The target was the lactam utilization protein LamB, or possibly one domain of it. Its site comprised exposed strands with neighboring helices and loops, and the binder was a 79-residue minibinder.

Target sequence: MPLLDLANIACGFHAGDAATMVRTVQLAKKHHKLVGAHPGLPDKEGFGRRLMDIPAETLYAQVLYQVGALKAVLDAEGMRLNHIKPHGKLYRMIKDDEAVGRACMRAISTFGVPFVGLPGTRHEALCEEFGVEFVPEFFPDLWYDDEGQTVPIL

Starting binder sequence: QSLEEVYEEILEKFRKKFGEDSVSGRFSPIEDDEYVYFFLTLFGEPVLVVVDKDDLDNLDNVIVLELDGFGADIHPIDL

Modelled complex:
Amino acid sequence: MPLLDLANIACGFHAGDAATMVRTVQLAKKHHKLVGAHPGLPDKEGFGRRLMDIPAETLYAQVLYQVGALKAVLDAEGMRLNHIKPHGKLYRMIKDDEAVGRACMRAISTFGVPFVGLPGTRHEALCEEFGVEFVPEFFPDLWYDDEGQTVPIL
Amino acid sequence: QSLEEVYEEILEKFRKKFGEDSVSGRFSPIEDDEYVYFFLTLFGEPVLVVVDKDDLDNLDNVIVLELDGFGADIHPIDL
């Protein structure tokens, strides 16, 4: 598996399930990856990329559930939860909607691990407010062509 | 079965699961010793579909990767 240093593992809402989470964590362990939780919207059909009108208090519960589930799998493997990076539309909703962002960051703060997000956005401001360590997402100077191939810019 | 035939089956399965308008791409795989990595666009974003070389004739489960600077988003997908 061509994994870099960090592995952000889907938590069963937008992709995966209990069994695949266990196997994916075991694979990340074999390859010595630092593992983060990758919570998403409950939308397997849309890969967590479609807008969903979910109440903020429900999103709090869904994030808590997903990160907690992955943490339990990590604990069973003798690993630690390294960080949290939300998936797809949820990632954008946290920066773009104040009520959603506050509810989700409250859930995230339960775990005492860094949040990976976009610098200069509500991601960073919420981390500061809720006492969560903020890690800016690095976007290499790469881009993709229309067929999904990477093209180096640097 | 050839890698191009595997890719076409991947595209067909992804289109069935996610919708025809959500999936596009062209055959341009890369390989290492253990895996084949297929490119496609899923909901407008580039992804890699990772298939174990031992499972090329059984595509019921695949991994979808999205790469960033220091890591990858890992999405097990049942097809």

Every structure and every effect on binding described here was computed, and none was measured.

In the starting model, the binder's fourth strand ran along the target's Leu6 to Ala10, joined by backbone hydrogen bonds. Nearby, the binder's Phe18, Leu42, Phe43 and Ile77 gathered around the target's Phe47, and its Glu66 and Asp73 formed salt bridges with the target's Arg49 and Lys85, respectively. Each design was made from the running best and compared with it.

F70Y, in the loop before the binder's fourth strand, was predicted to be tolerated. Phe70 had rested against the target's Phe138 and made backbone hydrogen bonds with Asp5 and Leu6. The tyrosine instead lay among the target's Leu6, His83, Val116 and Val135, with a backbone bond to Asn8. One set of contacts apparently compensated for the other, and the starting design remained the running best.

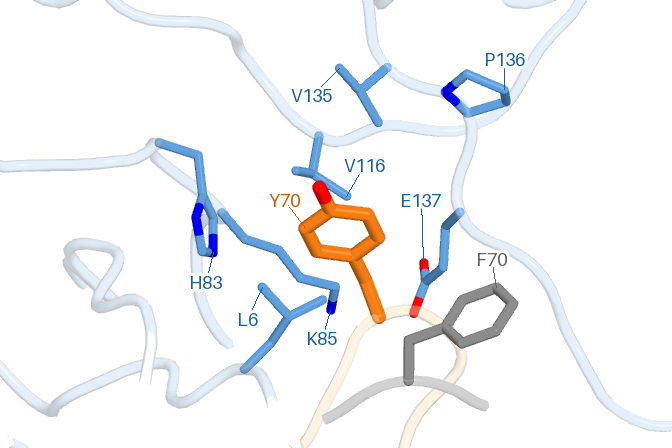
F70Y near the target's Leu6, His83, Val116 and Val135, with the old binder laid onto the new pose, the old side chain gray, the new one orange and target residues blue. In every panel, a dashed line is a polar contact in that particular model; the text follows the consensus of the predictions, so the two can differ.

Together, L42F, F70Q and D73L were predicted to be severely damaging. The complex could not be modelled reliably, so no new contacts could be assigned. The mutations enlarged a binder residue touching the target's Phe47, removed the ring beside Phe138, and eliminated the carboxylate that had engaged Asn8 and Lys85. Their individual effects could not be separated, and none was kept.

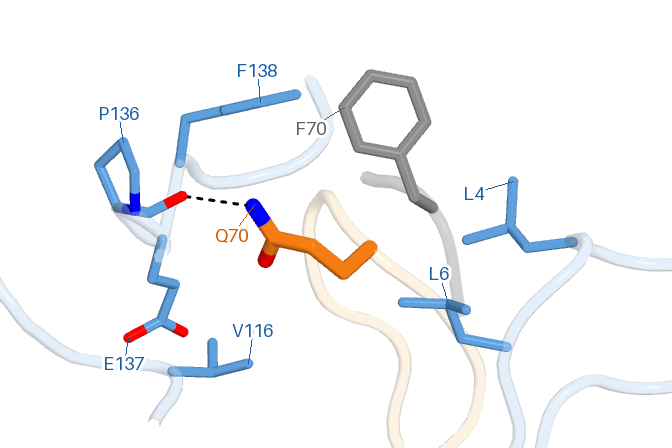
F70Q with the target's Leu4, Leu6, Val116 and Phe138.

The combination of P46R, I63Y and L67I was predicted to be advantageous and became the running best. On the binder's third strand, Ile63 had only grazed the target's Met1, whereas Tyr63 lay against Thr24 and hydrogen-bonded to it. Binder residue 67 exchanged a marginal contact with the target's Pro2 for one with Ile153, and residue 46, on the second strand, had no consistent partner before or after. The tyrosine offered the most visible explanation, although this design did not isolate it.

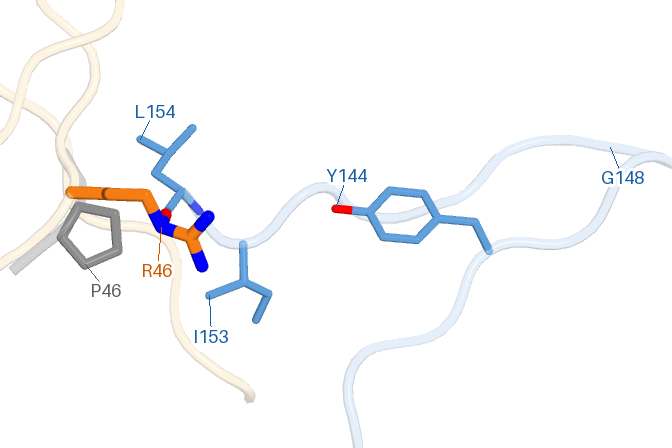
P46R with the target's Tyr144, Gly148, Ile153 and Leu154.

Severe damage was predicted for L42A with F43I, and both were discarded. At the end of the binder's first strand and in the following loop, Leu42 and Phe43 had covered the target's Phe47, with Phe43 also reaching Gly46, Arg49 and Arg50. Ala42 merely brushed the target's Arg49, and Ile43 made only a backbone hydrogen bond to it. Uncovering the target's aromatic ring plausibly contributed, as might the contacts lost by the binder's Phe18 and Phe70.

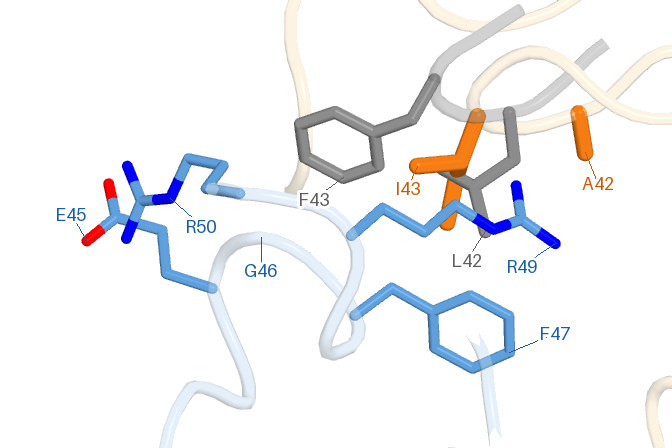
F43I and L42A with the target's Gly46, Phe47, Arg49 and Arg50.

V47Y, on the binder's second strand, was predicted to be strongly damaging and was not retained. The valine had made no persistent contact, while the tyrosine reached the target's Phe47 and hydrogen-bonded to Arg49. However, the binder's Asp73 lost its salt bridge with the target's Lys85, and the binder's Phe70 left Leu6 and Phe138. Accommodating the larger ring may have disturbed the fit elsewhere.

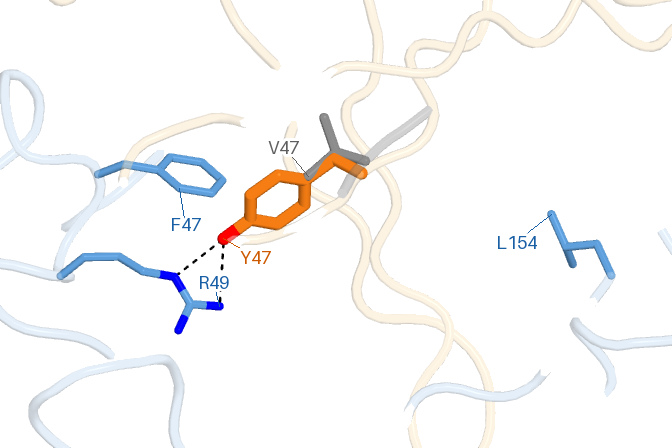
V47Y with the target's Phe47, Arg49 and Leu154.

A72I, on the fourth strand, was predicted to be advantageous. The isoleucine preserved the alanine's backbone hydrogen bonds with the target's Leu6 and Asn8 and added nonpolar contacts with Leu4 and Ile153. Its branched side chain favors strand conformations and probably also filled space that alanine had left empty. The binder's Tyr35 gained contacts with the target's His31 and Leu154, and its Tyr37 with Ile153, although Tyr63 lost its hydrogen bond and Phe70 shifted. This design became the running best.

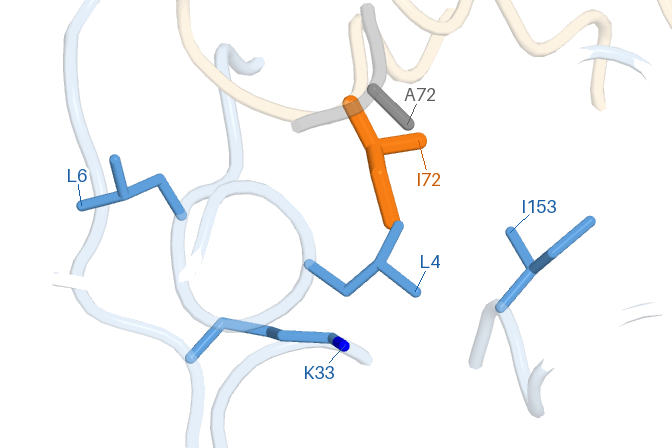
A72I with the target's Leu4, Leu6, Lys33 and Ile153.

In this background, V47Y was predicted to be damaging. The valine had lightly touched the target's Trp143, and the tyrosine again met Phe47 and hydrogen-bonded to Arg49, while the binder's Phe43 lost its contact with Arg49. Added contacts had thus failed to help in both backgrounds, suggesting that a bulky ring here competed with existing interactions. Valine was kept.

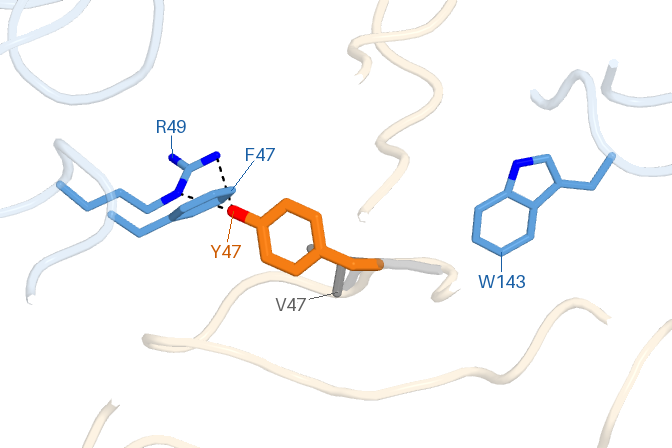
V47Y with the target's Phe47, Arg49 and Trp143.

A design carrying E66N, D73G and I77V was predicted to be damaging and was set aside. The binder's Glu66 had formed a salt bridge with the target's Arg49, its Asp73 had hydrogen-bonded to Asn8 and contacted His38, and its Ile77 had rested on Phe47. Each shorter replacement retained only a faint contact. Glycine could also have loosened the fourth strand, but the cost could not be assigned to any one mutation.

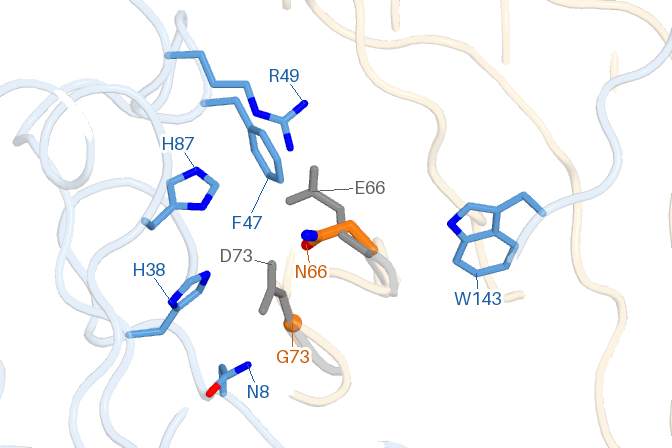
E66N and D73G with the target's Asn8, His38, Phe47 and Arg49.

On its own, Y63A was predicted to be damaging, so the tyrosine stayed. Its ring had lain across the target's helical residues Thr24 and Leu27, which alanine could not reach. The binder's Tyr35 and Tyr37 also lost their contacts with the target's His31, Leu154 and Ile153. Because Tyr63 no longer made its hydrogen bond in the running best, its value probably lay in covering the helix and steadying this side of the interface.

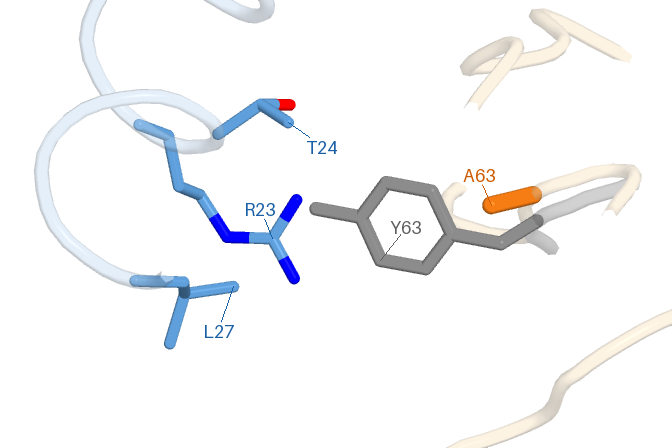
Y63A with the target's Arg23, Thr24 and Leu27.

Pairing F18W with F43S was predicted to be damaging. In the binder's first helix, Trp18 preserved the phenylalanine's contact with the target's Glu45 and added a hydrogen bond to the Lys44 backbone. Ser43, however, gave up the target's Gly46 and Phe47 and scarcely reached Arg49, and the binder's Ile77 also left Phe47. Reduced coverage of this loop was a plausible cause, although the tryptophan was not tested alone. Neither mutation was carried forward.

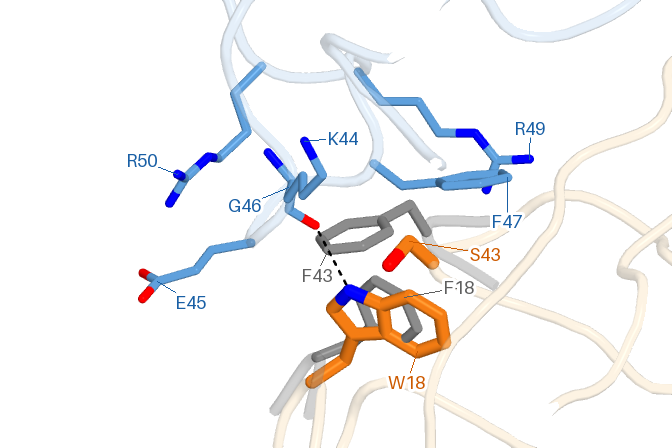
F43S and F18W with the target's Lys44, Glu45, Gly46, Phe47 and Arg49.

F43Q with I72V was predicted to be tolerated, leaving the running best unchanged. Gln43 lost the ring contact with the target's Phe47 but lay along Arg49 and hydrogen-bonded to both it and the Gly46 backbone. Val72 kept the strand pairing and touched the target's Ala7 in place of Leu4 and Ile153. A long polar side chain could apparently substitute at binder position 43, and a smaller branched one at 72, at least in combination.

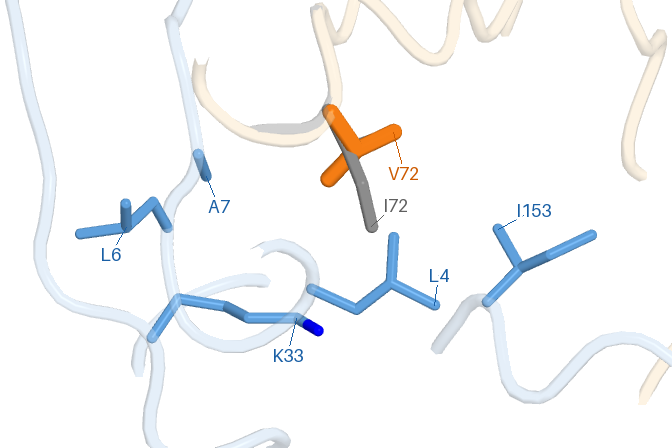
I72V with the target's Leu4, Leu6, Ala7 and Ile153.

The single mutation D73L was predicted to be severely damaging and was rejected. Leucine still touched the target's His38 but could not reproduce the aspartate's hydrogen bond to Asn8. The binder's Asp68 and Ile74 also lost contacts with the target's Lys85 and Ala7, respectively. Since leucine and aspartate are similar in shape, the result suggested that this polar part of the target required a hydrogen-bonding partner.

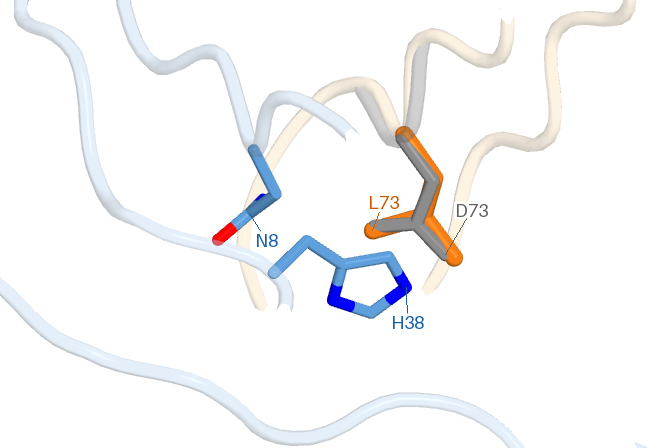
D73L with the target's Asn8 and His38.

For F43L with P76L, the prediction was strongly damaging, and neither was kept. Leu43 made only a backbone hydrogen bond to the target's Arg49, and the binder's Leu42 lost Phe47. On the fourth strand, Leu76 still touched the target's Thr20 but lacked the proline's close fit and backbone hydrogen bond with Gly16. Proline's constrained ring may have set the backbone geometry there, although either mutation could have been responsible.

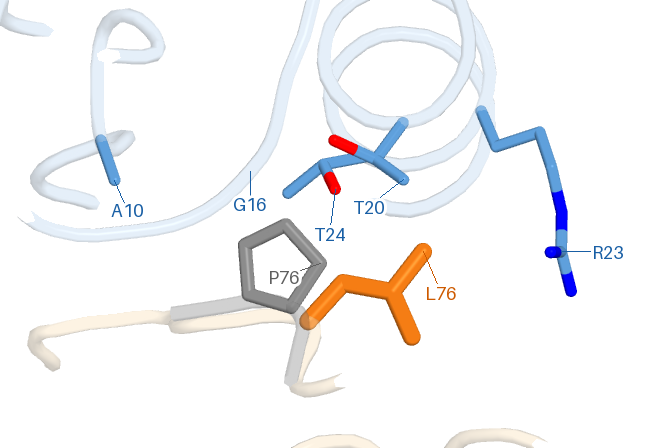
P76L with the target's Ala10, Gly16, Thr20 and Thr24.

L48Y and D68T were jointly predicted to be advantageous, and both entered the running best. On the second strand, Tyr48 contacted the target's Ile153, whereas the leucine had touched Trp143. In the binder's loop, Asp68 had formed a salt bridge with the target's Lys85 but also sat near the like-charged Glu137. Neutral Thr68 made only light contacts, while the binder's Phe70 gained Glu137 and its Asp73 hydrogen-bonded to His38. Relief of repulsion may have outweighed the lost salt bridge, but the tyrosine could equally have contributed.

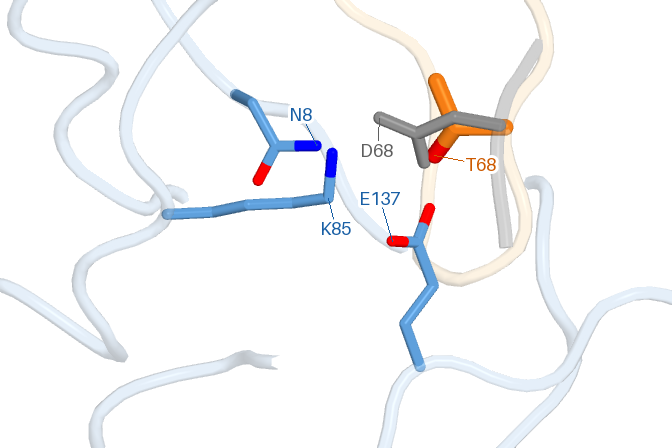
D68T with the target's Asn8, Lys85 and Glu137.

I67K, H75Y and I77V together were predicted to be damaging and were dropped. Lys67 moved from the target's Ile153 to Pro152, and Val77 largely withdrew from Phe47. Tyr75 hydrogen-bonded to the target's His38 and His87, replacing the histidine's bond to His14, while the adjacent binder residue Pro76 lost its backbone bond to Gly16. The larger ring may have displaced the strand's end, although the lost nonpolar contacts offered another explanation.

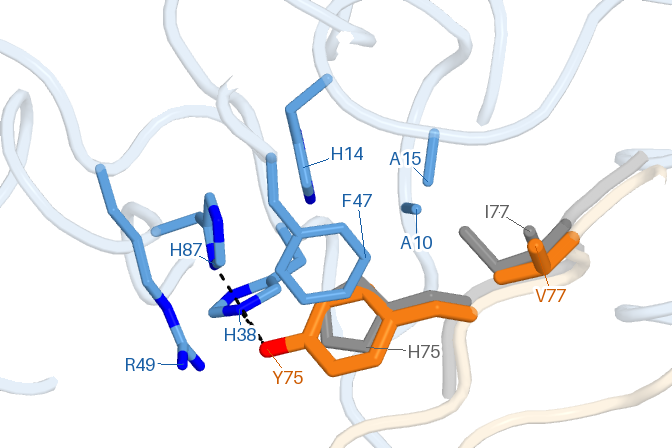
H75Y and I77V with the target's His14, His38, Phe47 and His87.

The conservative mutation R46K was predicted to be tolerated. The binder's Arg46 had by now settled against the target's Tyr144 and hydrogen-bonded to its backbone, whereas lysine found no regular partner. That interaction therefore seemed to contribute little. With no clear gain, arginine was retained.

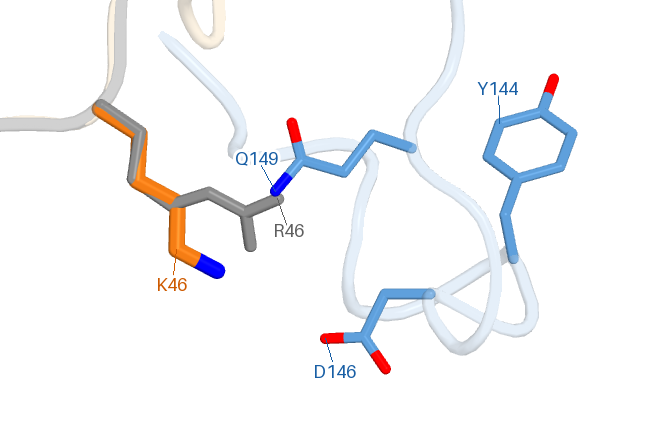
R46K with the target's Tyr144, Asp146 and Gln149.

Combining L42I with D73Y was predicted to be severely damaging, and the running best stood. Ile42 maintained the leucine's contact with the target's Phe47. Tyr73 touched the target's Asn8, His38 and Lys85 but lost the aspartate's hydrogen bonds to Asn8 and His38. This agreed with the other replacements of Asp73, although an effect of L42I could not be excluded.

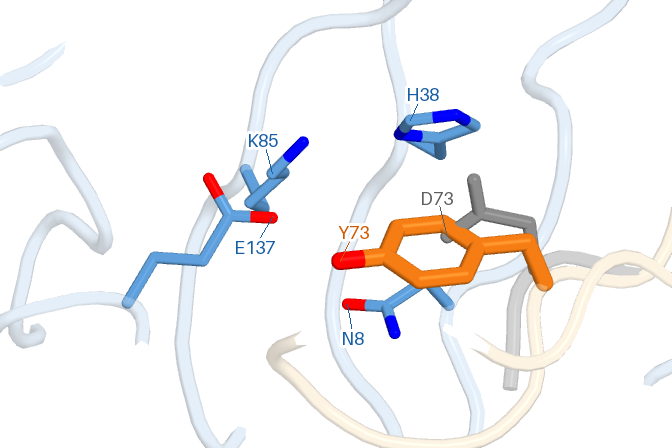
D73Y with the target's Asn8, His38, Lys85 and Glu137.

The best design overall carried P46R, L48Y, I63Y, L67I, D68T and A72I. Its interface was modelled with confidence, and it was predicted to bind far better than the starting design.

Final binder sequence: QSLEEVYEEILEKFRKKFGEDSVSGRFSPIEDDEYVYFFLTLFGERVYVVVDKDDLDNLDNVYVLEITGFGIDIHPIDL

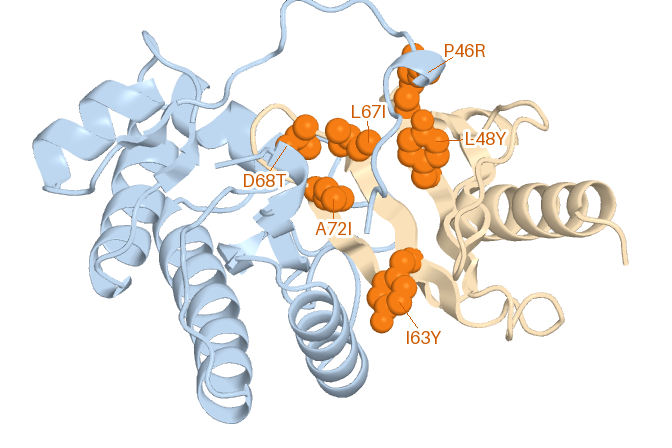
The final complex, with the target pale blue, the binder pale orange and side chains that differ from the start as orange spheres.

Overall, the predictions favored a binder whose fourth strand paired with the target's Leu6, Asn8 and Ala10 and ended with proline against Gly16. On that strand, they favored a branched nonpolar residue at 72 and aspartate at 73, facing the target's Asn8 and His38. They also favored an aromatic ring at binder position 70, tyrosine at 63 against the target's Thr24 and Leu27, and, as a pair, Tyr48 with a neutral residue at 68. The target's Phe47 loop was best served by retaining the binder's Leu42 and Ile77, with phenylalanine or possibly glutamine at 43, though the evidence came from combined mutations. The predictions argued against replacing Asp73 with a nonpolar or bulky residue, truncating Tyr63, placing tyrosine at binder position 47, or uncovering the target's Phe47 loop without compensating hydrogen bonds.